User: A loop tryptophan stands out at this site on the target, a polymerase beta nucleotidyltransferase domain-containing protein from Saganbacteria.

Target sequence: MFKRKLKMVTKEKADKVVDEIKKAVEPDEIYLFGSYVSGQTKENSDLDICIIKNDVKDKHQLLLKAKKSLINIGLPIDMLLFSKEGFTRRQNIWGSVQYEIFHKGRKVYGK

Starting minibinder, 73 residues: MSKRLRIANRLADGVEYAYAEELGEEPDIDPDDDFMTPEELRNYKLTEEDKRFLREFARREPPYSDFVRRLLA

Modelled complex:
């Protein structure tokens, strides 16, 4: 069914999401994580994204801008945003989401 | 993000937050992040899966071992 094919996370859709976030947010880094990265994608799986950006004054507003830029992609998208310092400080704390992203995720943009 | 991962993260960060408060220290957690407050943690009904996670968390993060033991008692 056409609708179900559009709900699967594909490499093409993931690449488009990354490109849209780069334009909307101007991030320092982007990680993908969760089922897409582990290869365990199911129908209706979210694409899980972590945005690293310094000097964000209004985290909620920036995430809303990013969400609006992605409205036509047709995927459920879960976005997190951290400063680099905040992310780095927690990336080795077992059980934190930053640990999951750093050790099991994949950096797809940034140095 | 899976529900299991979100619950596990909220529990771990919740323990860190509550322990820092017990010590009178500033928790190393952004208050705008998604974690269990001390009140939520106190009232949360831990499943067996939650308990297994918390025991492993305590093993890997030793400062929290005594706090977790008391929480699970």
């Amino acid at each position: 069914m056409f609708k179900r094919k559009l709900k699967m996370v594909t490499k093409e859709k993931a690449d488009k999401v990354v490109d849209e976030i780069k334009k909307a947010v101007e991030p320092d880094e982007i990680y993908l994580f969760g089922s897409y990265v582990s290869g365990q994608t199911k129908e209706n799986s979210d694409l899980d994204i972590c945005i690293i950006k310094n000097d964000v004054k209004d985290k909620h507003q920036l995430l809303l801008k990013a969400k609006k830029s992605l409205i036509n992609i047709g995927l459920p998208i879960d976005m997190l945003l951290f400063s680099k310092e905040g992310f780095t400080r927690r990336q080795n704390i077992w059980g934190s989401v930053q640990y999951e992203i750093f050790h099991k995720g994949r950096k797809v943009y940034g140095k | 993000m899976s529900k299991r991962l979100r619950i596990a993260n909220r529990l771990a960060d919740g323990v860190e937050y509550a322990y820092a408060e017990e010590l009178g220290e500033e928790p190393d957690i952004d208050p705008d992040d998604d974690f269990m407050t001390p009140e939520e943690l106190r009232n949360y009904k831990l499943t067996e899966e939650d308990k297994r996670f918390l025991r492993e968390f305590a093993r890997r993060e030793p400062p929290y071992s005594d706090f977790v033991r008391r929480l699970l008692a």

How do they meet?

Model: Every structure and binding effect here is computed, not measured. The binder's third helix lies against that tryptophan, the target's Trp94, while its first helix reaches the target's Arg90, Val97 and Glu100. Mutations are always in the binder, and the residues they contact are the target's.

User: Asn9 packs on Val97 and hydrogen-bonds to its backbone, and Glu16 forms a salt bridge with Arg90. Does Asn9→Tyr + Glu16→Leu favour binding or disfavour it?

Model: It strongly disfavours predicted binding, so the start remains the baseline. No reliable pose emerges; losing both polar links may be why.

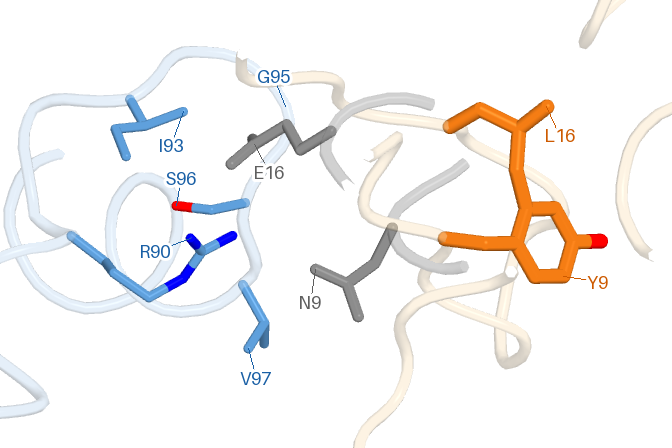
Asn9→Tyr + Glu16→Leu near Arg90 and Val97, with old side chains gray, new ones orange and target residues blue. These views use one predicted model apiece and draw its polar contacts as dashes; the description keeps to bonds found in a majority of the models.

User: Phe53, Glu56 and Phe57 all rest on Trp94. What's Phe53→Lys + Glu56→Asp + Phe57→His likely to do to binding?

Model: Likely diminish it greatly. The binder's placement becomes uncertain, perhaps because polar replacements make a poorer cover for the indole ring.

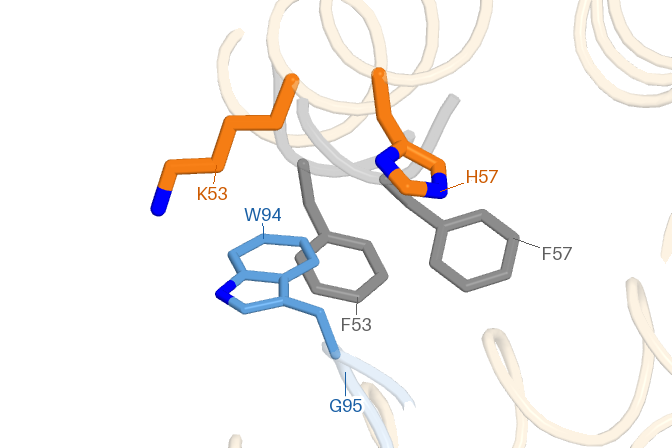
Phe53→Lys and Phe57→His beside Trp94 and Gly95.

User: Leu5 leans on Glu100, and Asn9 holds Val97. Is Leu5→Asn + Asn9→Asp an upgrade?

Model: No, a large predicted downgrade, without a dependable pose. Asparagine offers less nonpolar surface than leucine, and aspartate lacks the amide's hydrogen-bond donor; either could matter.

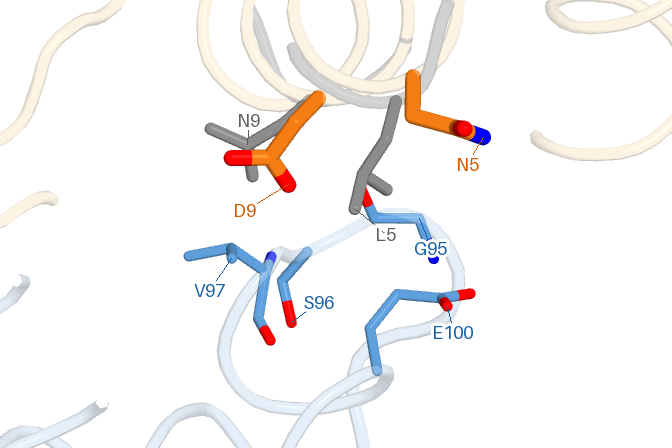
Leu5→Asn + Asn9→Asp near Val97 and Glu100.

User: Glu16 pairs with Arg90, Leu23 has no steady contact, and Arg60 lies on Trp94. What is the net effect of Glu16→Met + Leu23→Met + Arg60→Gln?

Model: A net gain in predicted binding, making this the baseline. The pose shifts: Gln60 hydrogen-bonds to Asn92's backbone and packs on Ile93, Met16 grazes Arg89 and Arg90, and Met23 stays clear. The Glu16 salt bridge seems dispensable, but no single mutation can take the credit.

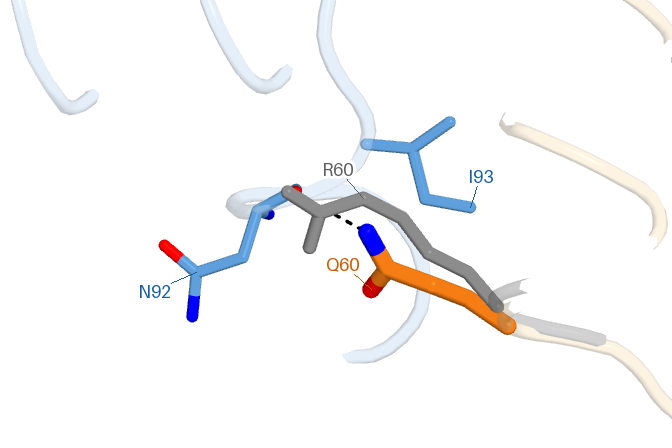
Arg60→Gln beside Asn92 and Ile93.

User: Ala8 brushes Gly95, and Asp28 forms a salt bridge with Arg89. Does Ala8→Arg + Asp28→Asn favour binding?

Model: It does in the predictions, and becomes the baseline. Arg8 still only brushes Gly95, but Asn28 hydrogen-bonds to Arg89's side chain and backbone, and through its own backbone to Arg90. An amide both donates and accepts, which may suit this spot. As the pose moves, Met16 settles on Ile93 and Asn9 regains its Val97 backbone bond.

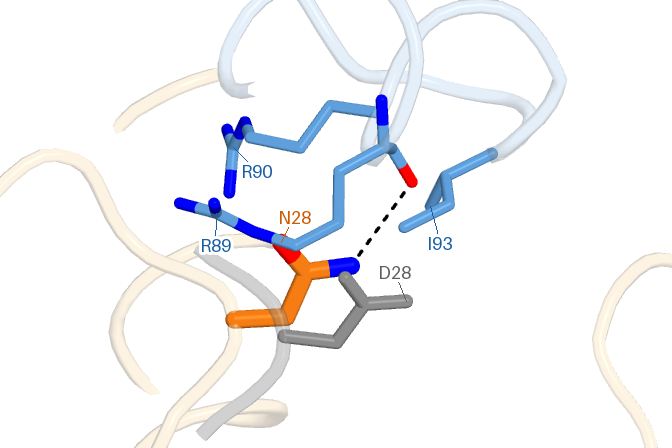
Asp28→Asn with Arg89, Arg90 and Ile93.

User: Thr47 makes no lasting contact, while Glu56 and Phe57 touch Trp94. What's Thr47→Ser + Glu56→Asn + Phe57→Ala likely to do?

Model: Likely diminish binding. Asn56 hardly reaches Trp94, Ala57 meets Ile93 instead, and the shifted pose costs Asn9 its bonds to Arg90 and Val97. The smaller side chains probably leave the tryptophan less covered.

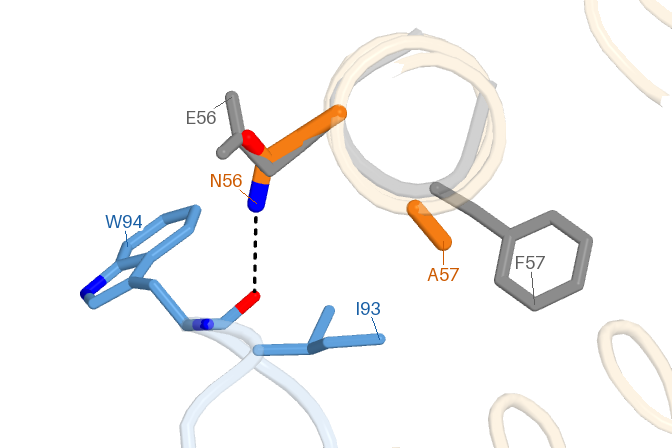
Glu56→Asn and Phe57→Ala beside Ile93 and Trp94.

User: Phe57 and Gln60 both pack on Trp94 in the baseline. Is Phe57→Trp + Gln60→Lys an upgrade?

Model: No, a predicted downgrade. Trp57 moves onto Ile93 and Lys60 bonds to Asn92's backbone, so both leave Trp94. A bigger ring apparently doesn't guarantee a better fit.

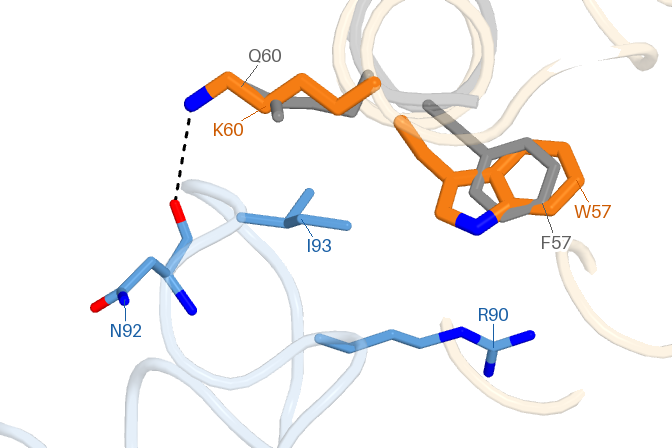
Phe57→Trp + Gln60→Lys near Asn92 and Ile93.

User: Asn28 grips Arg89 and Arg90, Asp30 skims Lys59 and Phe82, and Phe57 sits on Trp94. What is the net effect of Asn28→Gln + Asp30→Asn + Phe57→Trp?

Model: A net loss in modelled binding. The binder shifts, Gln28 scarcely reaches Arg89, Asn30 has no steady partner, and Trp57 lies on Arg90 and Ile93. Glutamine may be too long to reproduce asparagine's bonds, though the other mutations cloud this.

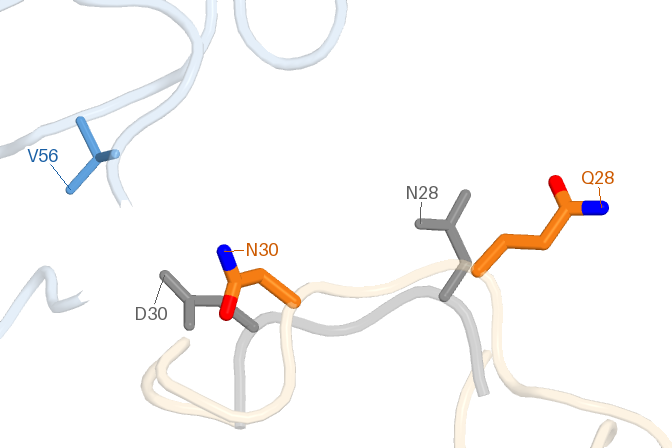
Asn28→Gln and Asp30→Asn, with the target's Val56.

User: With Asn28 bonded to Arg89 and Gln60 on Trp94, does Asn28→Glu + Gln60→Tyr favour binding or disfavour it?

Model: It is predicted to disfavour it. Tyr60 keeps the Trp94 contact, while Glu28 swaps the Arg89 hydrogen bonds for a salt bridge. Charge pairing may be worth less here than the amide's bonds.

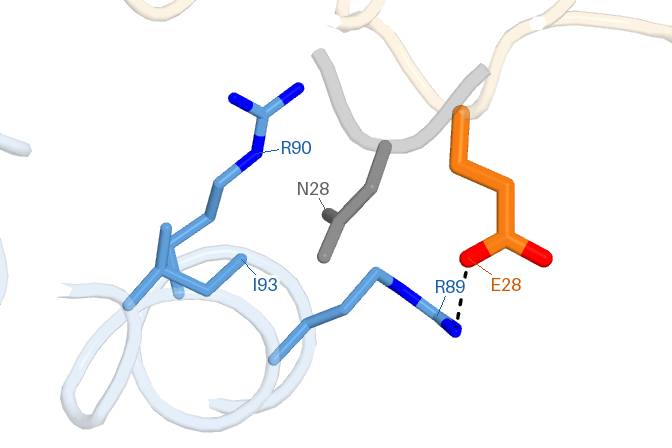
Asn28→Glu with Arg89, Arg90 and Ile93.

User: Asn9 links Arg90 and Val97, and Asn28 holds Arg89. What's Asn9→Leu + Asn28→Asp likely to do to binding?

Model: Likely diminish it sharply. No trustworthy pose forms. Leucine's side chain cannot hydrogen-bond, and position 28 returns to an acid, so two anchors plausibly weaken together.

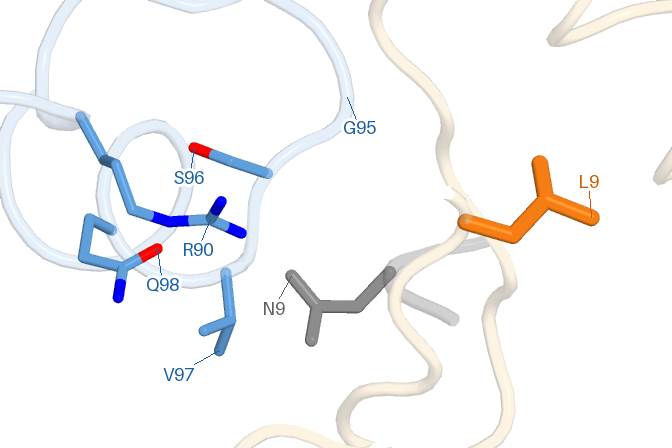
Asn9→Leu near Arg90 and Val97.

User: Leu5 touches Glu100, and Arg8 just skims Gly95. Is Leu5→Phe + Arg8→Tyr an upgrade?

Model: No, a large predicted downgrade. Tyr8 adds little, while Phe5 spreads over Gly95, Ser96, Val97 and Glu100. The pose shifts and the binder's Asn9 loses Val97, suggesting that the added bulk displaces the first helix.

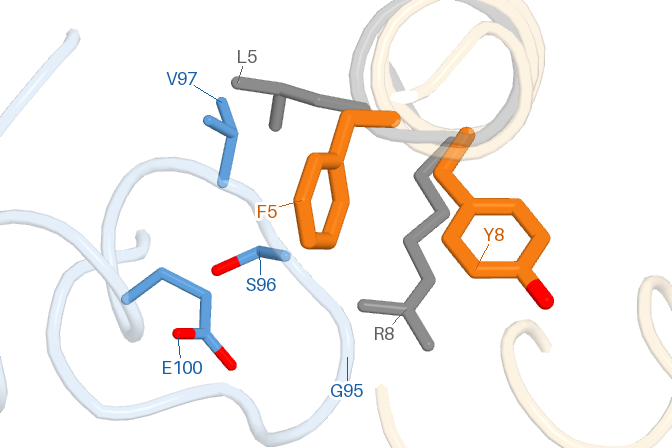
Leu5→Phe + Arg8→Tyr near Gly95, Val97 and Glu100.

User: Arg8 grazes Gly95, and Phe57 covers Trp94. What is the net effect of Arg8→Leu + Phe57→Leu?

Model: A large net loss in predicted binding. Leu8 packs on Gly95, but Leu57 leaves Trp94, and Asn9 loses its Arg90 and Val97 bonds as the binder moves. Phenylalanine's flat ring may be needed to hold the pose.

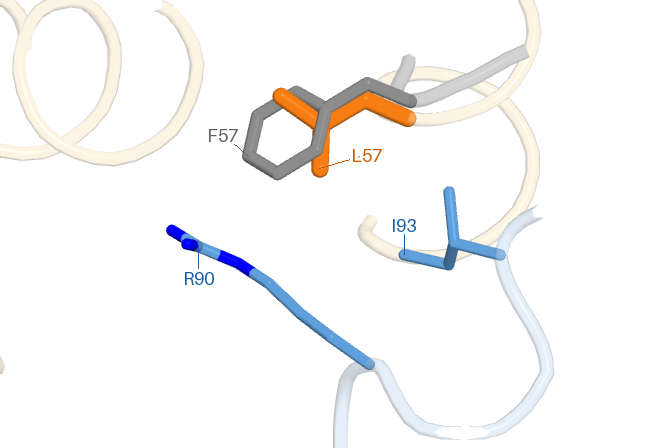
Phe57→Leu near Arg90 and Ile93.

User: Asn9 bonds to Arg90 and Val97, while Glu61 packs on Ile93 and Trp94 and bonds to the latter's backbone. Does Asn9→Ile + Glu61→Gln favour binding?

Model: It heavily disfavours predicted binding, leaving no convincing pose. Isoleucine's inability to replace the amide's bonds is a likely cause, but Gln61 may contribute.

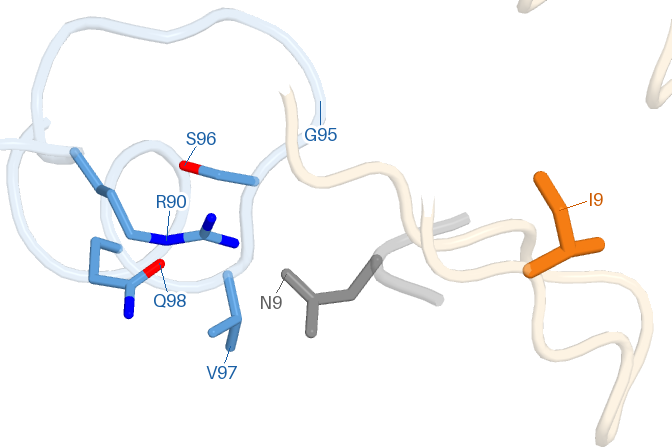
Asn9→Ile near Arg90 and Val97.

User: Asp30 and Asp32 lightly touch Lys59, and Asp30 also brushes Phe82. What's Asp30→Glu + Asp32→Ser likely to do?

Model: Likely diminish binding. Ser32 stays marginal, while the longer Glu30 approaches Glu85. Repulsion there may unsettle the binder's loop, where Asn28 loses two hydrogen bonds.

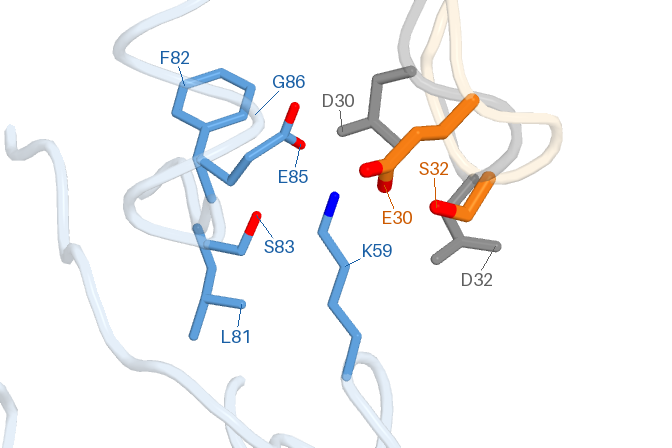
Asp30→Glu + Asp32→Ser near Lys59, Phe82 and Glu85.

User: Neither Ile7 nor Asp33 contacts the target steadily. Is Ile7→Arg + Asp33→Leu an upgrade?

Model: Yes, a predicted upgrade and the new baseline. Arg7 remains out of contact, but Leu33 packs on Phe82 and Val97, and the binder's Asp30 gains a hydrogen bond to Gln98. Covering that nonpolar patch is the likeliest reason, although Leu33 is not tested alone.

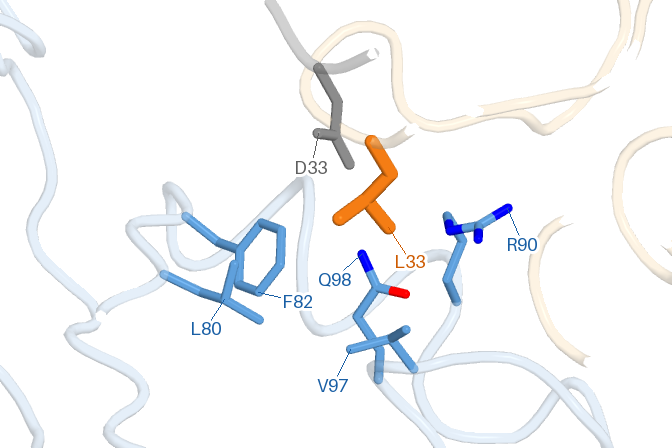
Asp33→Leu beside Phe82 and Val97.

User: Asp13 forms a salt bridge with Arg90, and Asn28 bonds to Arg89 and Arg90. What is the net effect of Asp13→Asn + Asn28→Asp?

Model: A large net loss in computed binding. Asn13 loses contact, and Asn9 lets go of Arg90. Asp28 pairs with both arginines, yet that apparently cannot replace the network around them.

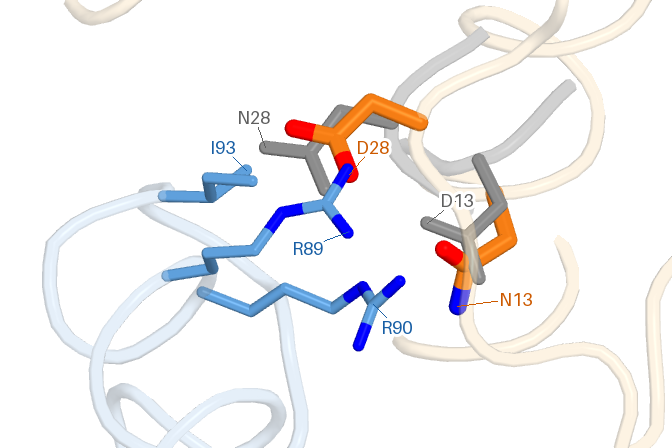
Asp13→Asn + Asn28→Asp with Arg89 and Arg90.

User: Leu5 packs on Val97 and Glu100, and Asn9 bonds to Arg90 and Val97. Does Leu5→Asn + Asn9→Glu favour binding or disfavour it?

Model: It strongly disfavours predicted binding. Asn5 loses contact, Glu9 gives up both hydrogen bonds and sits near Glu100, and the binder's Met1 releases Asp48 and Asp78. Lost packing and like-charge repulsion probably combine.

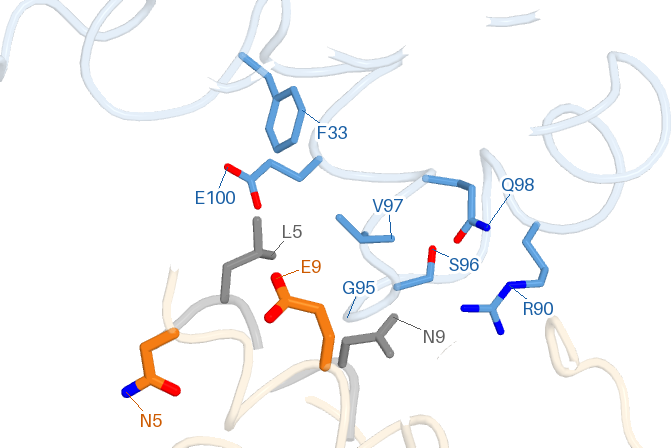
Leu5→Asn + Asn9→Glu near Val97 and Glu100.

User: Which design comes out best, and what does this target want?

Model: The best carries Ile7→Arg + Ala8→Arg + Glu16→Met + Leu23→Met + Asp28→Asn + Asp33→Leu + Arg60→Gln, and is predicted to bind far better than the start.

Final sequence: MSKRLRRRNRLADGVMYAYAEEMGEEPNIDPDLDFMTPEELRNYKLTEEDKRFLREFARQEPPYSDFVRRLLA

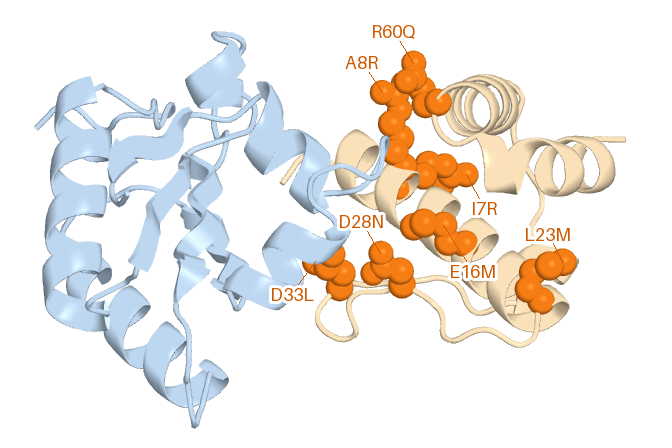
The final complex, target pale blue and binder pale orange, with side chains that differ from the start as orange spheres.

Every variant changes several residues, so these preferences are inferences. The predictions favour surrounding the target's Trp94 with the binder's Phe53, Glu56, Phe57, Gln60 and Glu61. They favour short amides at binder positions 9 and 28, bonding to the target's Arg89, Arg90 and Val97, with the binder's Asp13 pairing with Arg90. Leucines suit binder positions 5 and 33, flanking the target's Val97, and methionine at 16 rests on its Ile93.

They disfavour replacing the binder's Asn9 or Phe57, adding aromatic bulk at 5 and 8, trading Asn28 for an acid, and bringing acids near the target's Glu85 or Glu100.